User: The target is a DUF7674 domain-containing protein from Flavobacterium.

Target sequence: MKTKIYEAIQQWIPDSKNWFDFPSTNDETINQYALLKSVARFCNEKMDSTDEEEAESAKEVIRVINMLYESGNQYTRNAIENEFFTELSTQENPASLKKHLSLLSKESKQGYLKTLLEN

Starting nanobody: ELQLVESGGGLVQAGGSLTVSCAASGRFSSDYVLGWSRQAPGKERELVAGIAFEGLTYYADTVKGRFTISRDNAKNTLYLQMNSLKPEDTAMYYCAALVFKSESRRKLYWGQGTQVTVSG

Co-folded model of the target and the binder:
């Protein structure tokens, strides 16, 4: 069963088919959470790559996350906060945070700062 | 360990203004992410405003246009200027600082809070 997030990533980044672990359980919520975590790990791995295509792929993912966060319902925003933002933050330092904030939309910045400052 | 102490809370009439302050026991590095959260009785704590590097700011929709966050690194002080206060702004206001200790390690510090009560 495909999640809304899986479909958006494939639609906007057709080459992303092999970039992430795509969970295939029957539980859509579990699949969505696991995917968001995998997608955040991908971003953490690739953002500072010396290969410009790898770094750009991480930025493309963040742009899709921005779109989902801005246009999604509260359930989707909570999932992004709880899984994607939380996982993205695990390896933050000042330089990586500056880069992430520069790529996050206004709404996503709010969610990310909220995640960082509430724990 | 960094300690944060809020001050400036009090009782204010609806429509009034109040500035709360947060003094730090140590230097506010330019790398710190700072914020104000609030918690009303029976409610979850919510982030009201944040400030990050290069003057990047965030405001919750409920306070946008009425509240202003600022930092004075020379005085190691964070401010929240609150204008056009409403009874719904009544809450305990907490200062927060996210400090990067080393690569992949960070720590979030909280103050003990200052009470803001808006009557009317």
């Amino acid at each position: 069963m495909k999640t809304k997030i899986y479909e958006a990533i494939q639609q906007w980044i057709p080459d992303s088919k092999n970039w992430f672990d795509f969970p295939s359980t029957n539980d859509e919520t579990i699949n969505q959470y696991a995917l968001l975590k995998s997608v955040a790990r991908f971003c953490n791995e690739k953002m500072d790559s010396t290969d410009e295509e790898e770094a750009e792929s991480a930025k493309e993912v963040i742009r899709v996350i921005n779109m989902l966060y801005e246009s999604g319902n509260q359930y989707t925003r909570n999932a992004i906060e709880n899984e994607f933002f939380t996982e993205l933050s695990t390896q933050e330092n000042p330089a990586s945070l500056k880069k992430h904030l520069s790529l996050l939309s206004k709404e996503s910045k709010q969610g990310y700062l909220k995640t960082l400052l509430e724990n | 360990e960094l300690q944060l102490v809020e001050s400036g809370g009090g009782l204010v009439q609806a429509g009034g203004s109040l500035t709360v302050s947060c003094a730090a026991s140590g230097r506010f590095s330019s790398d710190y992410v700072l914020g104000w959260s609030r918690q009303a009785p029976g409610k979850e704590r919510e982030l009201v405003a944040g400030i990050a590097f290069e003057g990047l700011t965030y405001y919750a929709d409920t306070v946008k246009g009425r509240f202003t966050i600022s930092r004075d690194n020379a005085k190691n002080t964070l401010y929240l200027q609150m204008n056009s206060l409403k009874p719904e702004d009544t809450a305990m206001y907490y200062c927060a600082a996210l400090v990067f200790k080393s690569e992949s390690r960070r720590k979030l510090y909280w103050g003990q809070g200052t009470q803001v009560t808006v009557s009317g």

All structures and outcomes here are computed, not measured in the laboratory. What does F53I do in the binder's CDR2?

Expert: Predicted binding is stronger. Phenylalanine lies against target P94, L97 and K98, whereas isoleucine keeps K98 and trades the other two for L101. Binder V33 and L56 also reach target L113, so the benefit may come from how the wider surface settles. F53I is carried forward.

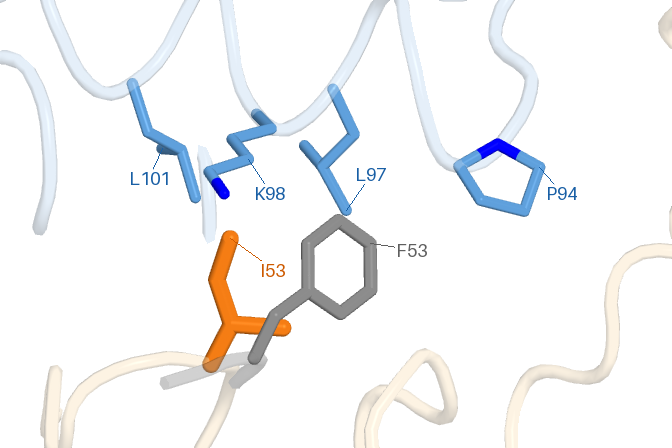
F53I beside target P94, L97, K98 and L101, with the old side chain gray, the new one orange and target residues blue. The close-ups each come from a single predicted structure, whose polar contacts are dashed; the text follows the consensus of the predictions, so the two can differ.

User: What about adding G35V in CDR1 and R106T in CDR3?

Expert: This variant falls far behind in the prediction and cannot be placed reliably on the target. Binder R106 hydrogen-bonds to target S89, including its backbone, and threonine is probably too short to do so. Valine also adds bulk where glycine grazes target L117. Either substitution could be responsible.

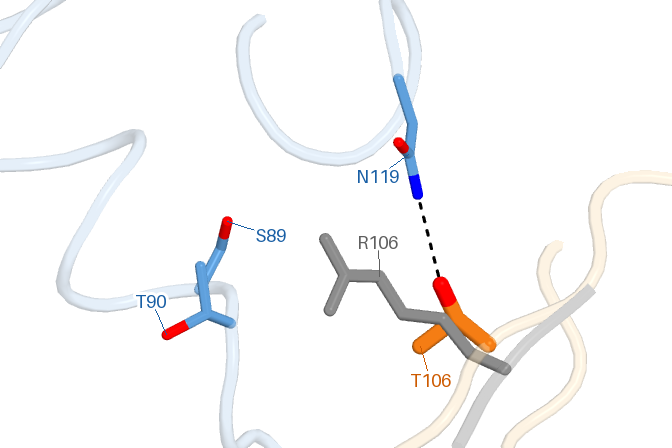
R106T with target S89, T90 and N119.

User: How do L34V, L56Y, T57R and S104T fare together?

Expert: The modelled interface deteriorates, and the binder shifts. In CDR2, L56 touches target L101, K109 and L113, but tyrosine keeps only K109. In CDR3, threonine loses the hydrogen bond from S104 to the backbone of target Q91. A new salt bridge between binder E54 and target K98 apparently does not compensate.

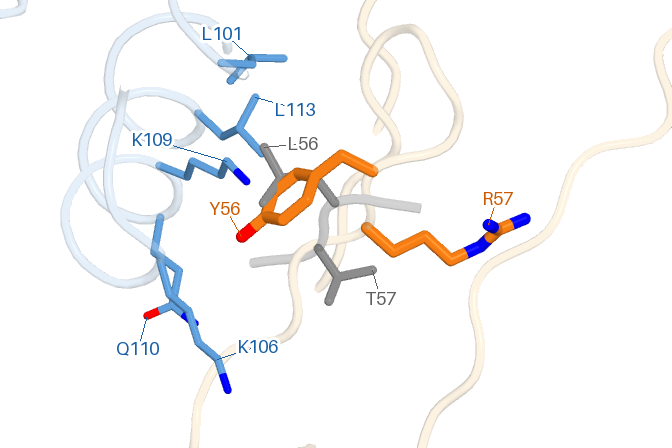
L56Y and T57R with target L101, K106, K109, Q110 and L113.

User: And E54Q in CDR2 with L108F in CDR3?

Expert: Predicted affinity increases, making this the best design so far. Glutamine, like glutamate, only brushes target K98. Phenylalanine keeps leucine's contact with target L117, and binder F100 gains target L116. The larger ring may suit this hydrophobic patch, though the two substitutions are not tested separately.

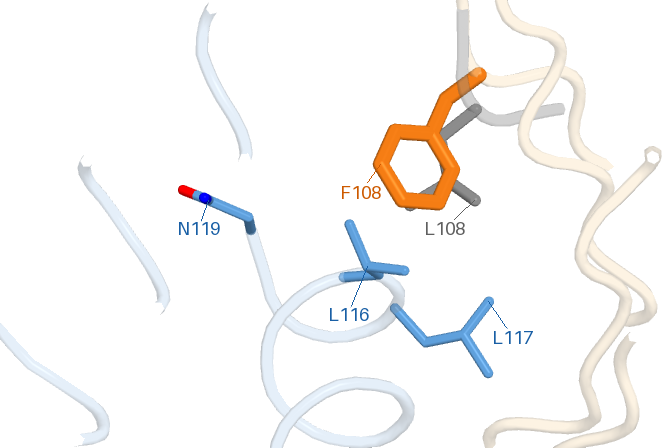
L108F beside target L116, L117 and N119.

User: What does S104N do in CDR3?

Expert: Predicted binding is essentially unchanged. Asparagine still rests against target Q91 but lacks serine's hydrogen bond to its backbone, and binder F100 loses target L116. That bond therefore seems dispensable here. The best design so far keeps S104.

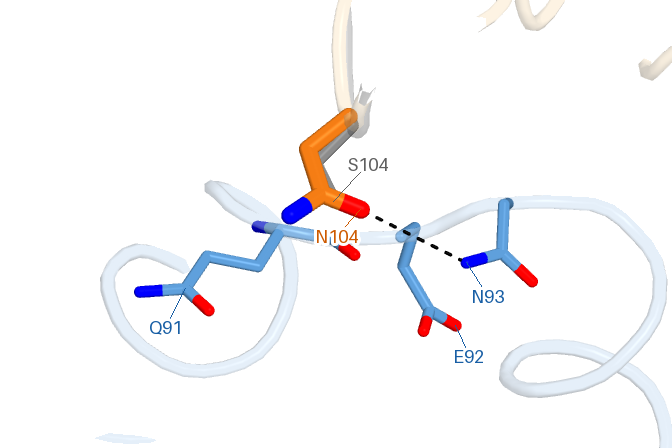
S104N with target Q91, E92 and N93.

User: What happens with G50I and Y58A, both in CDR2?

Expert: The variant is a far poorer predicted binder, with no dependable binding position. Alanine removes the ring that covers target L113 and K114. Isoleucine adds a branched side chain close to target L113 and L117, where there may be little room. Lost packing, crowding or both could explain the result.

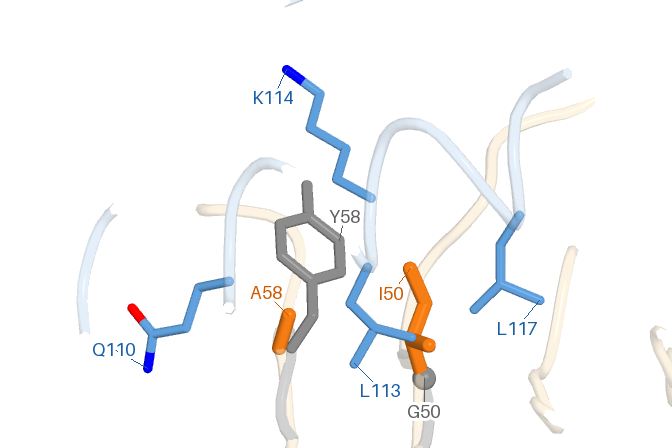
Y58A and G50I laid onto the earlier design's pose, with target Q110, L113, K114 and L117.

User: Suppose I53F and Q54E restore the starting CDR2.

Expert: The prediction comes out about level. Phenylalanine now touches the same target residues as isoleucine, K98 and L101, while glutamate makes no lasting contact. This variant differs from the start only by L108F, which suggests that F108 is useful in itself. The best design so far retains I53 and Q54.

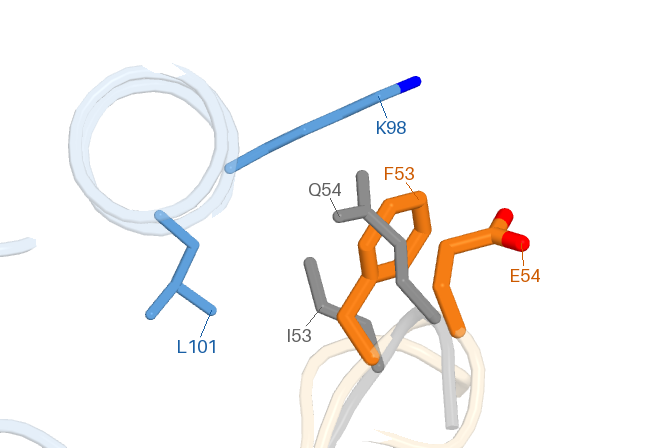
I53F and Q54E beside target K98 and L101.

User: How does D31Y in CDR1 compare?

Expert: Predicted affinity decreases sharply. Both aspartate and tyrosine lie against target P94, and binder V33 even gains target L113, so the contacts do not explain the drop. Aspartate's small size or negative charge may matter.

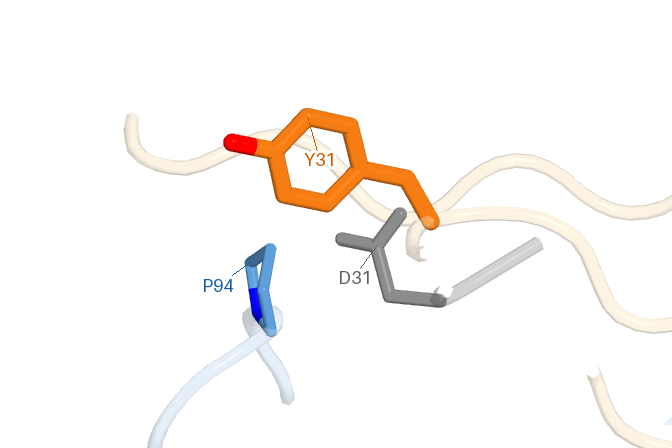
D31Y next to target P94.

User: What about A52V and I53F in CDR2, with K101F and E103S in CDR3?

Expert: This variant comes out ahead in the prediction, and all four substitutions are carried forward. Valine sits against target L113, which alanine hardly reaches, plausibly filling a small hydrophobic gap, although binder L56 loses that contact. F53 keeps target K98 and L101, F101 skims target P94, and position 103 stays out of steady contact. No single substitution can take the credit.

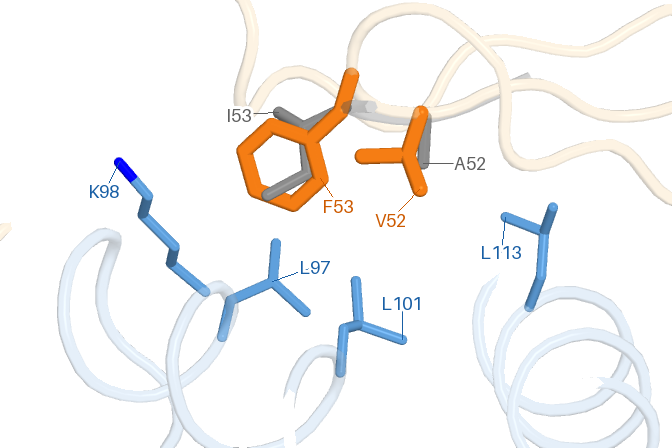
I53F and A52V with target L97, K98, L101 and L113.

User: What is the effect of L34Q, L98I, S104M and R106E?

Expert: Predicted binding is much weaker, and no trustworthy arrangement of the complex emerges. In CDR3, L98 rests on target L116, and isoleucine's different branching may fit poorly. R106E reverses a charge near target S89 and T90, while L34Q puts a polar group at a CDR1 position that usually faces the nanobody's core. Any of these could contribute.

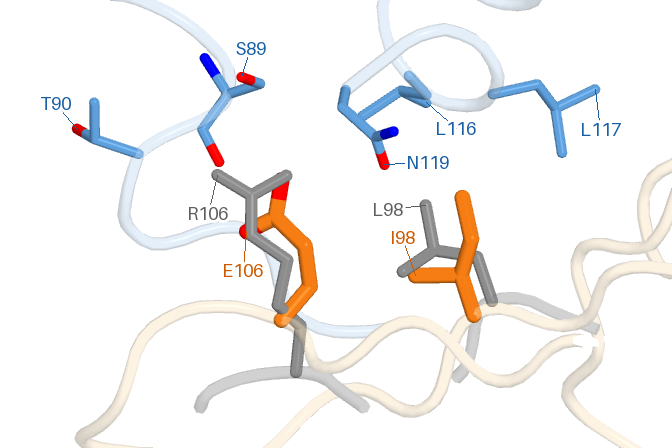
L98I and R106E with target S89, T90, L116, L117 and N119.

User: And D31I on its own?

Expert: The modelled interface deteriorates greatly. Isoleucine loses aspartate's contact with target P94, which binder Y32 takes up instead. Since tyrosine also fares badly while keeping that contact, position 31 seems to favor something about aspartate itself, perhaps its polarity or its influence on the shape of CDR1.

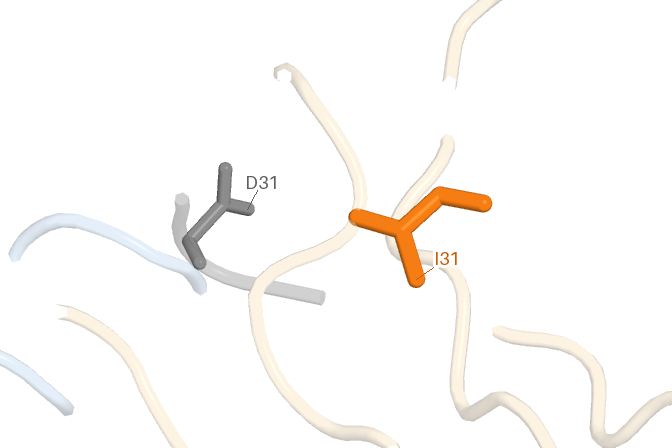
D31I with the old binder laid onto the new pose and no target residue near enough to draw.

User: What does L56Y do by itself?

Expert: Predicted affinity holds steady, and L56 stays. Both side chains meet target L101 and K109, so either seems able to supply the nonpolar surface needed. The earlier setback involving L56Y may therefore reflect its companion substitutions or the different surrounding sequence.

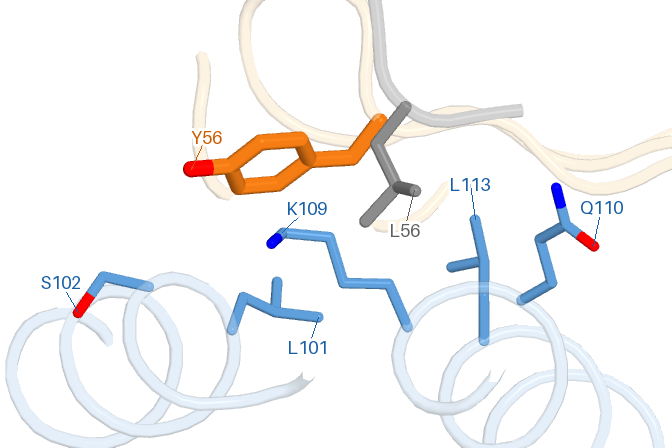
L56Y with target L101, S102, K109, Q110 and L113.

User: How about D31F, Y58F, F101P and S104N?

Expert: The variant lands far behind the best design so far in the prediction, and its placement is uncertain. D31F is a plausible cause, given the other results at that position. However, Y58F also removes a hydroxyl from the ring lying on target L113 and K114, and proline may distort CDR3 near target P94.

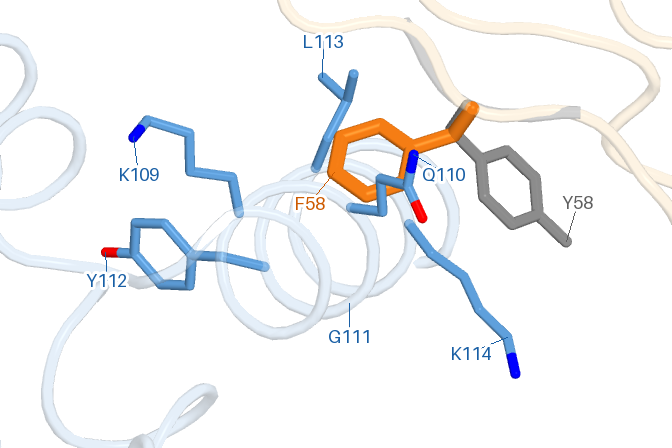
Y58F laid onto the earlier design's pose, with target residues K109 through K114.

User: What follows from F53I, S104D, R106K and F108L?

Expert: Together they make a much poorer predicted binder. Isoleucine at 53 keeps target K98 but loses L101. Yet K106 hydrogen-bonds to the backbone of target S89, and L108 touches target E118 as well as L117 and N119, so added contacts are no guarantee of improvement. Losing two aromatic rings may be costly, as may the new charge at 104, which has no stable target partner.

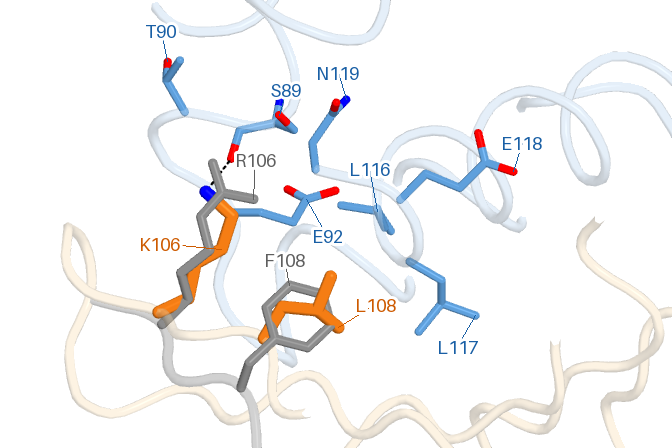
F108L and R106K with target S89, T90, E92 and L116 through N119.

User: What about L34Y and G35M in CDR1, with S104H and R106H in CDR3?

Expert: Predicted affinity decreases steeply. Methionine presses against target L117, tyrosine has no steady contact, and the histidines only graze the target from S89 to E92. Several contacts appear elsewhere, so the interface offers no clear explanation. Larger side chains at 34 and 35 might strain the nanobody's own packing.

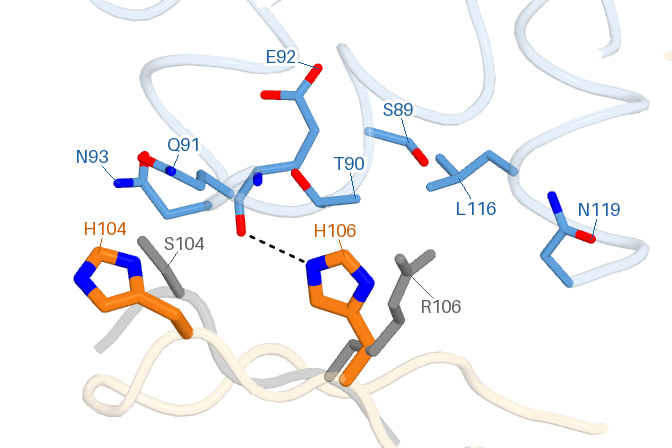
R106H and S104H with target S89 through N93, L116 and N119.

User: How does V33F in CDR1 turn out?

Expert: Predicted binding is far weaker. Valine sits against target L117, whereas phenylalanine reaches target L97 and L116 instead. Binder F100 loses target E92 and L97, and binder L56 loses target K109. Despite some new CDR2 contacts, the ring appears to intrude on space that F100 already uses.

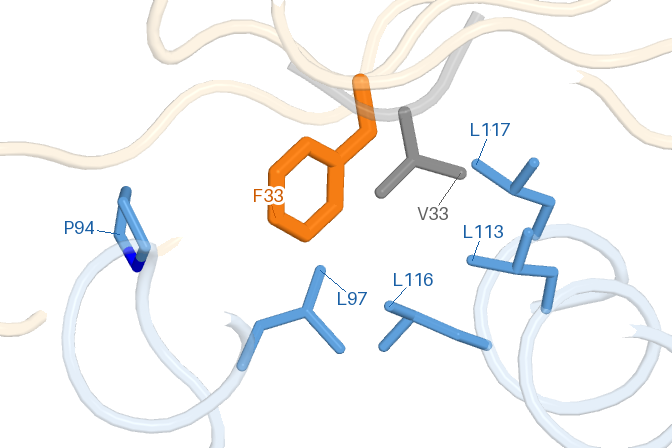
V33F with target P94, L97, L113, L116 and L117.

User: Which design is best overall?

Expert: It is the one carrying A52V, E54Q, K101F, E103S and L108F relative to the start, with position 53 back at phenylalanine. It is a far better predicted binder than the starting nanobody, and its interface is modelled with confidence.

Its sequence is: ELQLVESGGGLVQAGGSLTVSCAASGRFSSDYVLGWSRQAPGKERELVAGIVFQGLTYYADTVKGRFTISRDNAKNTLYLQMNSLKPEDTAMYYCAALVFFSSSRRKFYWGQGTQVTVSG

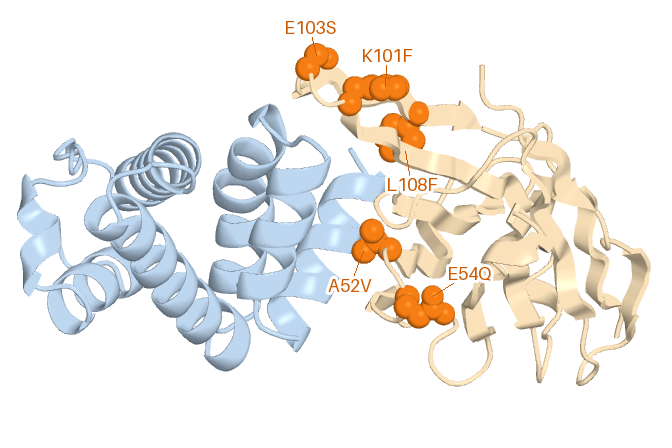
The whole final complex, with the target pale blue, the binder pale orange and side chains that differ from the start as orange spheres.

User: What does this target want from a binder?

Expert: The predictions favor closely fitted hydrophobic cover for the target's helical leucines, L97, L101, L113, L116 and L117. In CDR2, that means a compact valine at 52 against target L113, phenylalanine or, depending on context, isoleucine at 53 against K98 and L101, leucine or tyrosine at 56 against L101 and K109, and tyrosine at 58 over L113 and K114.

In CDR3, binder L98 meets target L116, the ring of F100 spans target E92, N93, L97 and L116, and an aromatic at 108 covers target L117 and N119. The binder's small V33 and framework L47 also flank target L117, while aspartate is favored at 31, beside target P94.

The predictions argue against large hydrophobic residues at binder position 31 and a bulky ring at 33. Keeping binder L34, G35, G50 and R106 also looks prudent, although the evidence there comes only from combined substitutions.